# Tuning a minibinder against a glycolipid transfer protein domain

The target is a glycolipid transfer protein domain-containing protein from leotiomyceta.

Target sequence: MLGNIKKIRDRQLAAPLESETLQELVVNELKTKKHVATEGLIWLVRGLDFTCIALSQNVQLTTEELSVSFRNAYGSTLKPHHSFLVKPIFSAAMSACPYRKDFYVKLGDDQEAVHQGLTVWLKALETQVAILKGFLDRPEAKW

Starting minibinder sequence: GLERYRKKFFKAIDKYGKTFNPNAKTVTYSDLLPIVVVNVLVFYLGFIEAGAISLYDFELPFSGEEKSEEEAEDDLEDLLDDFDAQN

Modelled complex:
């Protein structure tokens, strides 16, 4: 995520008038026969989609452990794009997944504020992921 | 430390309550930035700070690029500084 948004930021700074929206950023970068920031956005959206599916499910299913939510989300988002070398790293990370109680208490002392904040954020996240996925599927976002 | 990241987590969440447009058809960098900030901080506070995974192990599945732990920490601070400059 960090490297992906950095690639997008670098493109925006290099060509600000051609990058007022991420859709414009993509179309105009591809005209230059380069795809560094566009590929960064593709990977960023995969990661955001994974998080959206996993945490939306875990917030709604109050007895489900995070490892179940994340493993389910992985199969439909990141897994098809991972090599045989990366998949074991993800699996190992999920074996170290904290229990849901231990996870949510780390986000803040006021658990009602945490839940409400995550709910607002997940709705915004879902909306932006849907917009970007819809755009990135179009011919003008491909090279 | 930890309390600084919790404050930024809630600051970025508050941004959505004021600027989220459910009818938008485009996404700007300014729309995206606070979403990514919250995403990274959720994993940092919930997984990485607890010692469950490293920041490097978190980044690799999402980027496909290898980084040093120090480079990943620098990129996190750069992201948070960019968020502060825009908000």
């Amino acid at each position: 995520m960090l490297g992906n948004i950095k690639k997008i930021r670098d493109r925006q700074l290099a060509a600000p008038l051609e990058s007022e929206t991420l859709q414009e950023l993509v179309v105009n970068e591809l005209k230059t026969k380069k795809h560094v920031a566009t590929e960064g956005l593709i990977w960023l959206v995969r990661g955001l989609d994974f998080t959206c599916i996993a945490l939306s499910q875990n917030v709604q299913l109050t007895t489900e452990e995070l490892s179940v939510s994340f493993r389910n989300a992985y199969g439909s988002t990141l897994k098809p794009h991972h090599s045989f070398l990366v998949k074991p790293i993800f699996s190992a990370a999920m074996s170290a997944c904290p229990y849901r109680k231990d996870f949510y208490v780390k986000l803040g002392d006021d658990q009602e504020a945490v839940h409400q904040g995550l709910t607002v954020w997940l709705k915004a996240l879902e909306t932006q992921v849907a917009i970007l996925k819809g755009f990135l599927d179009r011919p003008e976002a491909k090279w | 430390g930890l309390e600084r990241y919790r404050k930024k987590f809630f600051k970025a969440i508050d941004k959505y309550g004021k600027t989220f447009n459910p009818n938008a058809k485009t996404v700007t960098y300014s729309d995206l930035l606070p979403i990514v900030v919250v995403n990274v901080l959720v994993f940092y506070l919930g997984f990485i700070e607890a010692g469950a995974i490293s920041l490097y192990d978190f980044e690799l599945p999402f980027s496909g690029e290898e980084k040093s732990e120090e480079e990943a920490e620098d990129d996190l601070e750069d992201l948070l500084d960019d968020f502060d400059a825009q908000n």

All structures and binding changes here are computed predictions, not measurements.

## Helix 3 and the target's I89

The first candidate carries D57E, in the binder's helix 3. From what the model says, this substitution likely enhances binding. D57 has no lasting contact with the target, whereas glutamate, with the same charge and one more methylene, just reaches target I89. Elsewhere, binder L79 loses its packing against target L2. These small shifts do not clearly explain the gain. The D57E variant becomes the working design.

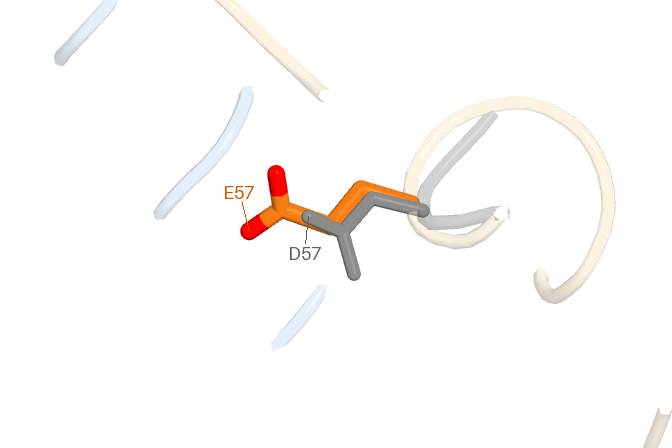
D57E in close-up, with the old side chain gray and the new one orange; target residues, blue in the close-ups, are too distant to be drawn here. These views use one predicted model apiece and draw its polar contacts as dashes; a bond that most other predictions lack is treated as absent in the text.

## Along the target helix at A124

Next comes I35T, in binder helix 2. As I read the prediction, it is a non-event for binding. Isoleucine lies against target A124, L125 and Q128. Threonine gives up A124 but adds a hydrogen bond to Q128, and the backbone hydrogen bond to target W121 persists. A polar contact may be making up for lost nonpolar surface. The working design keeps I35.

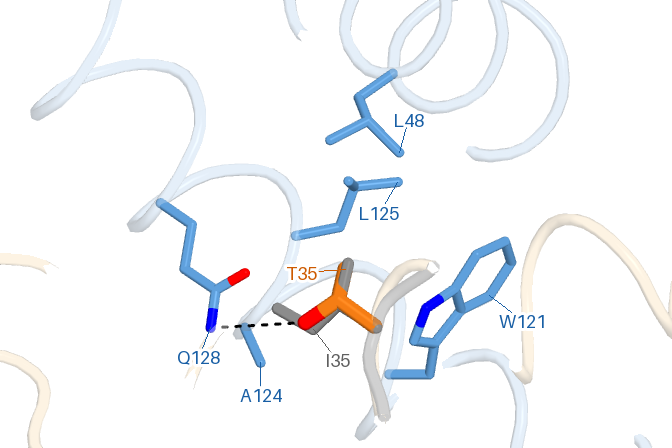
I35T with target L48, W121, A124, L125 and Q128.

F20K, in the loop after binder helix 1, is predicted to be neutral for binding. The phenyl ring rests on target A124 and T127, while lysine finds no regular partner. Helix 1 may compensate, since binder I13 gains contact with target L118 and W121, and binder Y16 with target V120. F20 stays.

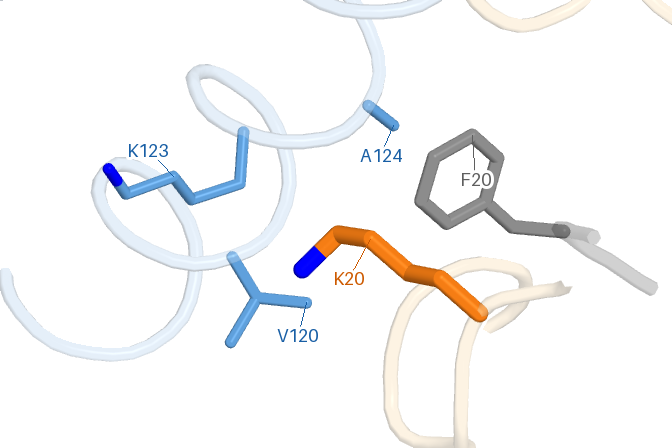
F20K, with the old binder overlaid on the new pose, beside target V120, K123 and A124.

## The target's N-terminal helix

If the binder is given L55A in helix 3, it is expected to bind the target worse. Leucine only grazes target L2, and alanine loses even that. Binder E59 also loses its hydrogen bond to the backbone of target G3, although binder L79 regains target L2. Leucine may help seat helix 3 against the target's N-terminus, which would make it more useful than its light contact suggests. The substitution is dropped.

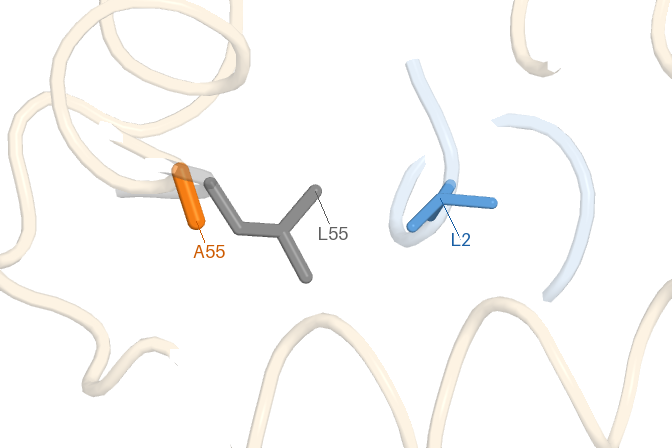
L55A next to target L2.

Y29F, in binder helix 2, seems to leave predicted affinity intact. Both rings lie against target I5, I8, R9 and Q12, so the tyrosine hydroxyl appears to add little. The working design retains Y29.

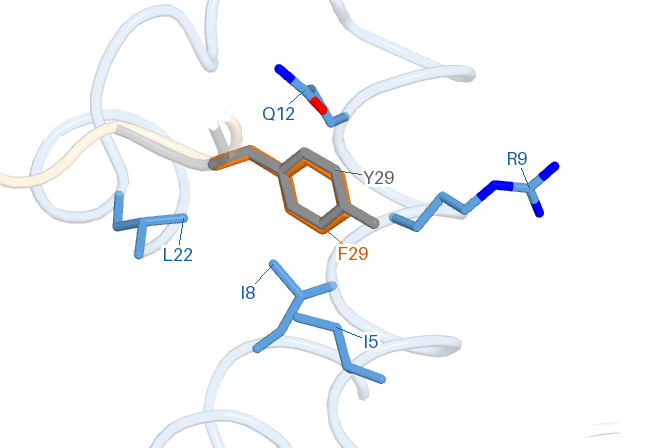
Y29F among target I5, I8, R9, Q12 and L22.

## The edge near the target's K106

According to the model, L2Q at the start of binder helix 1 likely has no effect on binding. The binder's leucine only brushes target K106, and glutamine makes no persistent contact, so there is probably little to lose. It is not carried forward.

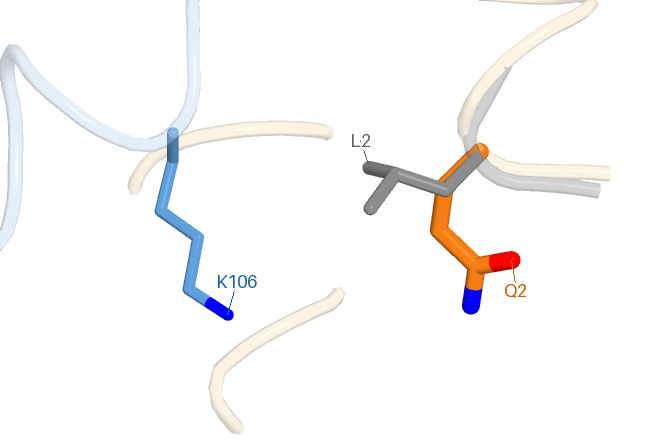
The binder's L2Q beside target K106.

## Helix 2 and the loop leading into it

The next candidate carries V38Y, in binder helix 2. The way I see the prediction, it makes no real difference to binding. Valine contacts target W121, and the larger tyrosine reaches target L118 as well. However, binder F9 loses target L107 and L118, and binder Y16 trades packing on target W121 for a hydrogen bond to target Q128. The extra bulk appears mainly to redistribute contacts, and V38 stays.

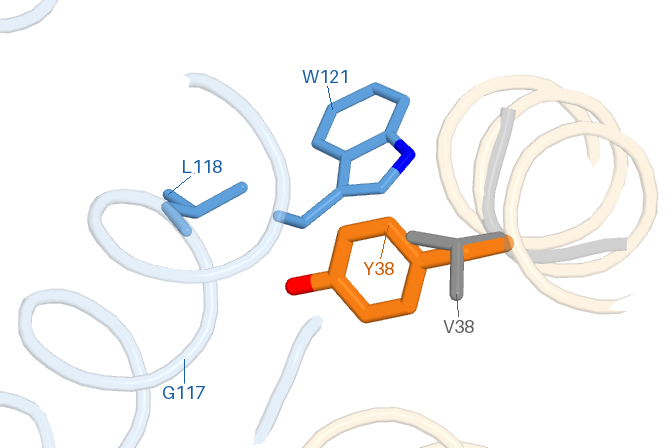
V38Y with target G117, L118 and W121.

N39Y, one residue along binder helix 2, is strongly unfavorable for predicted binding. Asparagine sits among target M1, L48, T51 and W121 and forms a hydrogen bond to T51. Tyrosine keeps those neighbors but loses the bond. Nearby, binder V36 separates from target L48, and binder V40 from target M1. The ring probably crowds a site suited to a small amide, and new contacts elsewhere do not make up for it. The candidate is set aside.

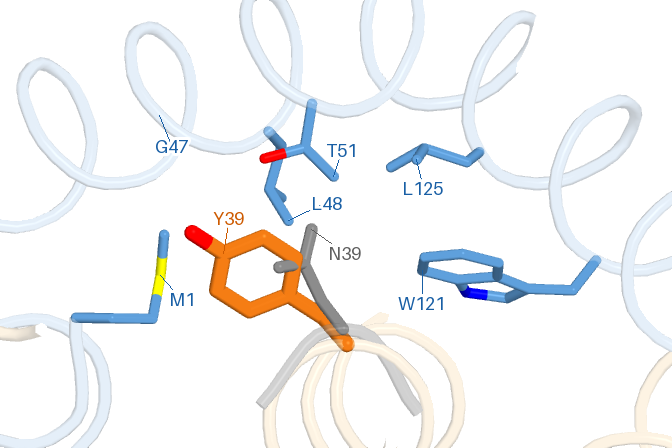
N39Y among target M1, G47, L48, T51, W121 and L125.

Given V36A in helix 2, the binder is expected to bind no differently. Valine touches target M1, I5, L44 and L48, whereas alanine keeps only I5, and binder Y29 loses its own contact with that residue. The contacts do not explain why this much packing can go. The working design is unchanged.

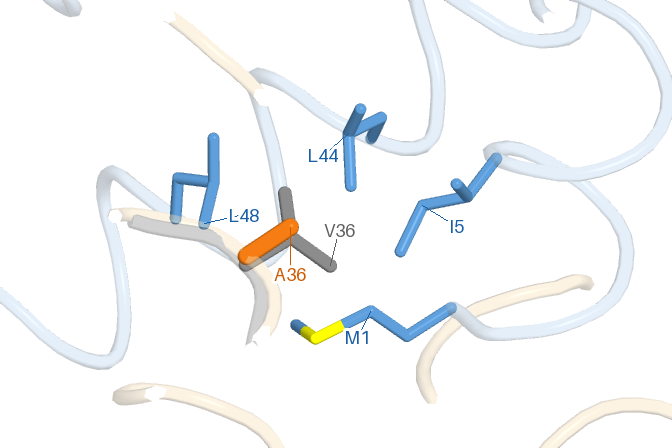
V36A with target M1, I5, L44 and L48.

T28S, in the loop before binder helix 2, appears to preserve computed affinity. Threonine and serine both just skim target E20, T21 and L22, suggesting that the extra methyl group does little at the interface. T28 remains.

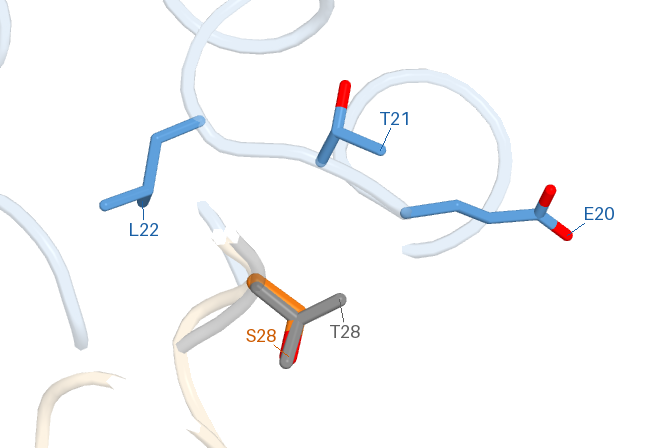
T28S alongside target E20, T21 and L22.

Back in binder helix 2, the model says N39L likely diminishes binding. Leucine is close to asparagine in size and still meets target M1, L48, T51 and W121, but its side chain cannot hydrogen-bond to T51. Binder V36 and V40 again lose target L48 and M1, respectively. Size alone therefore seems an incomplete explanation: even in largely hydrophobic surroundings, the target's hydroxyl may need a polar partner. N39 is kept.

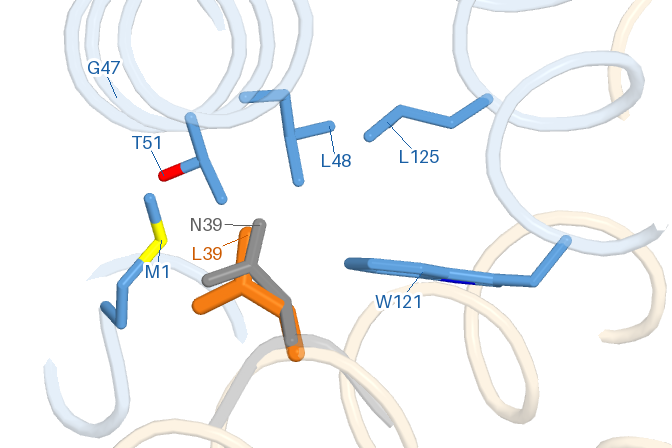
N39L surrounded by target M1, G47, L48, T51, W121 and L125.

I read V38A, in the same binder helix, as a non-event for predicted binding. Alanine still reaches target W121. Binder F9 loses target L107 and L118, while binder I13 picks up target W121. With both a larger and a smaller residue tolerated, position 38 appears undemanding about size. The working design keeps valine.

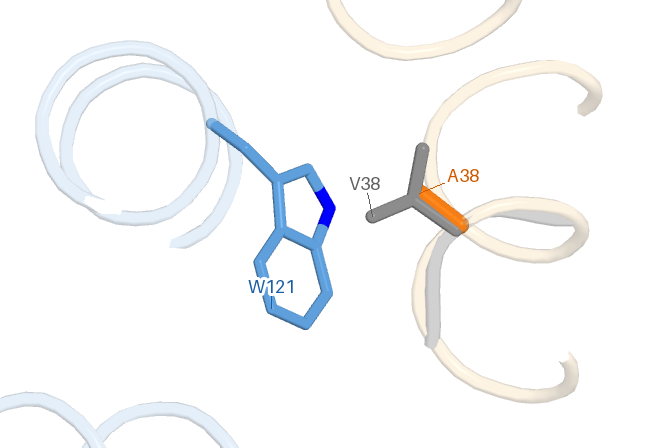
V38A against target W121.

N39F, also in binder helix 2, is unfavorable for modelled binding. Phenylalanine retains asparagine's packing partners but not its hydrogen bond to target T51. The same contacts of binder V36 and V40 disappear, as does the bond from binder E59 to the backbone of target G3. Tyrosine, leucine and phenylalanine all remove the T51 bond and disturb adjacent packing, so either effect, or both, could account for the losses. This candidate is also dropped.

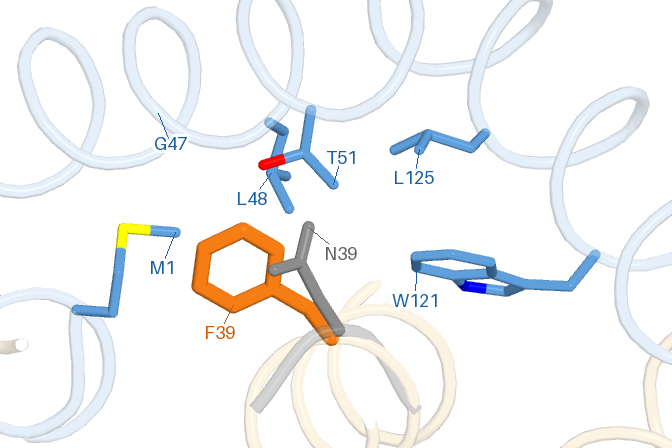
N39F with target M1, G47, L48, T51, W121 and L125.

## Around the target's W121

If the binder receives Y16I in helix 1, it is predicted to bind the target better. Tyrosine lies against target W121 and A124, while isoleucine contacts only W121. Binder I13 gains target V120, and binder L32 loses target L44. A compact hydrophobic side chain may let helix 1 settle more comfortably against the target helix, though the contacts do not establish this. Y16I joins D57E in the working design.

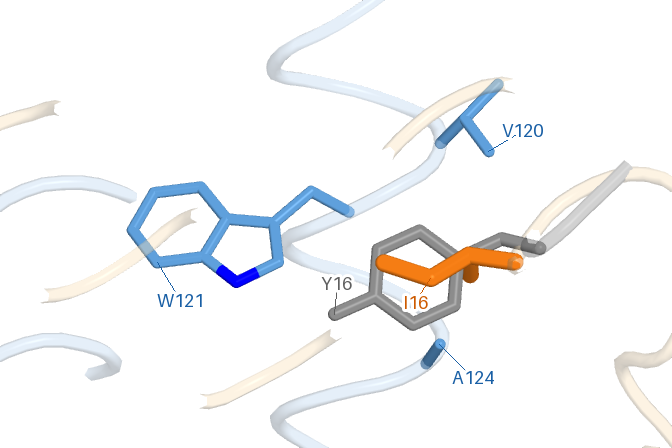
Y16I near target V120, W121 and A124.

F20M, in the binder loop that follows, seems to leave modelled affinity intact. In the current working design, the ring covers target K123, A124 and T127. Methionine, flexible and still nonpolar, keeps K123 and A124, and the contact with T127 appears dispensable. The substitution is not adopted.

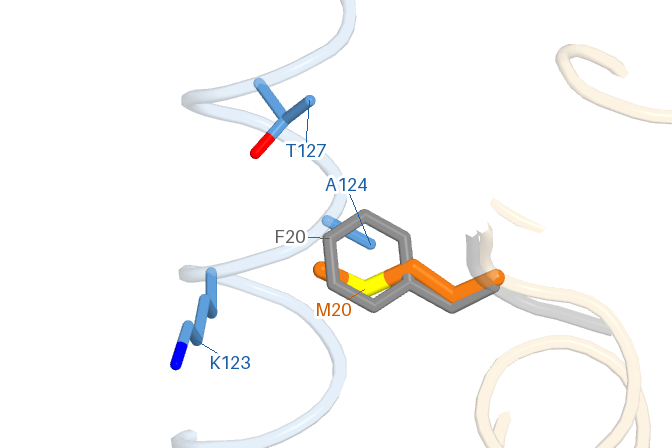
F20M beside target K123, A124 and T127.

Going by the model, F20V at the same binder position likely has no effect on binding. The short valine gives up the ring's packing and makes only glancing contact with target A124. Since lysine, methionine and valine all fare about as well as phenylalanine, this loop contact probably contributes little. F20 remains in place.

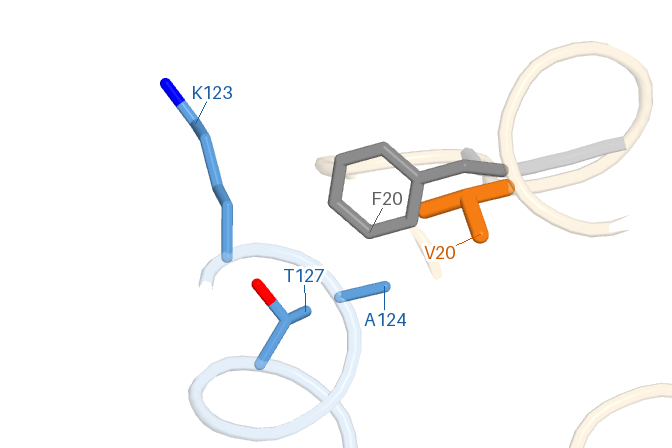
F20V with target K123, A124 and T127.

As I see it, V42A in binder helix 2 is neither a gain nor a loss for predicted binding. Valine nestles against target F103 and W121, whereas alanine scarcely reaches target F103 and L107. Binder L32 recovers target L44, but binder R6 loses contacts, including its salt bridge to target D109. The contacts give no clear reason for the even outcome. V42 stays.

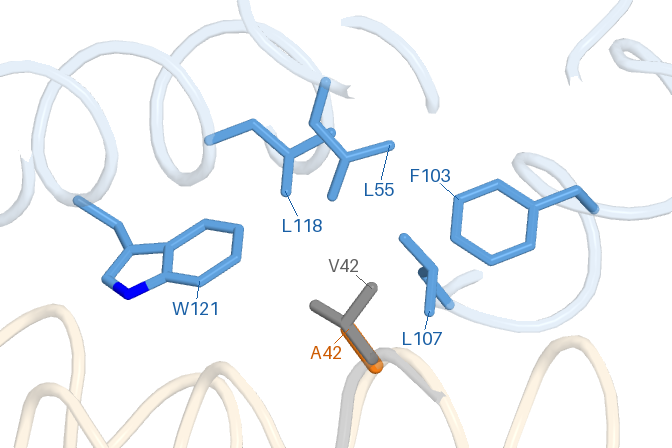
V42A among target L55, F103, L107, L118 and W121.

## Helix 3 and the target surface from H82 to A93

P61F, in binder helix 3, is predicted to be favorable for binding. Proline offers only a backbone hydrogen bond to target H82. Phenylalanine keeps that bond and lays its ring against target H82, V86, I89, F90 and A93, a mostly nonpolar patch that suits an aromatic side chain. Binder F58 and L60 gain target M1 and V86, respectively, and binder D78 forms a salt bridge to target K6, while binder R6 loses its contacts with target V105, G108 and D109. Covering the patch is the likeliest source of the gain, though removing a proline may also ease the helix. P61F is carried forward.

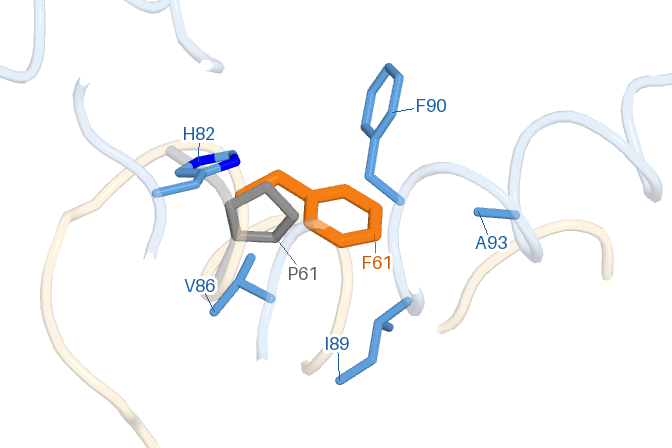
P61F with target H82, V86, I89, F90 and A93.

## The whole interface

The best design combines D57E, Y16I and P61F. It is predicted to bind far better than the starting design, and its interface is modelled with confidence.

Final sequence: GLERYRKKFFKAIDKIGKTFNPNAKTVTYSDLLPIVVVNVLVFYLGFIEAGAISLYEFELFFSGEEKSEEEAEDDLEDLLDDFDAQN

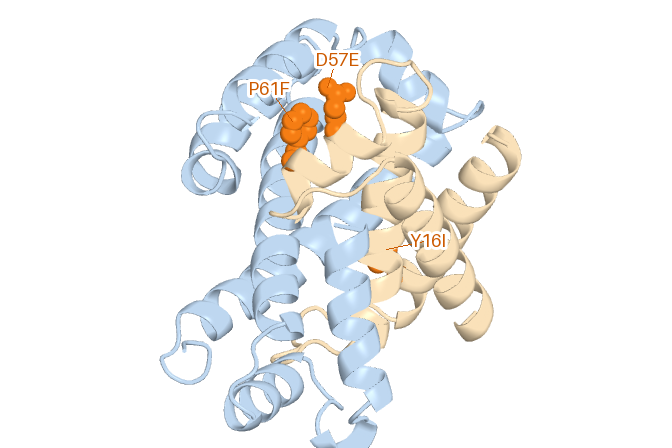
The whole final complex, with the target pale blue, the binder pale orange and the side chains changed by D57E, Y16I and P61F as orange spheres.

The predictions favor a largely hydrophobic helix 2 with a small polar residue, binder N39, hydrogen-bonded to target T51. On the binder's flanking helices, they favor an aromatic ring at 61 over target V86, I89 and F90, and a compact isoleucine rather than tyrosine at 16 against target W121. Leucine at binder position 55 and glutamate at 57 are also preferred, despite their light contacts.

Binder positions 2, 20, 28, 29, 35, 36, 38 and 42 tolerate the substitutions tried, one at a time, without predicted benefit. The changes to avoid are trimming binder L55 to alanine and replacing binder N39 with leucine or an aromatic residue, above all tyrosine.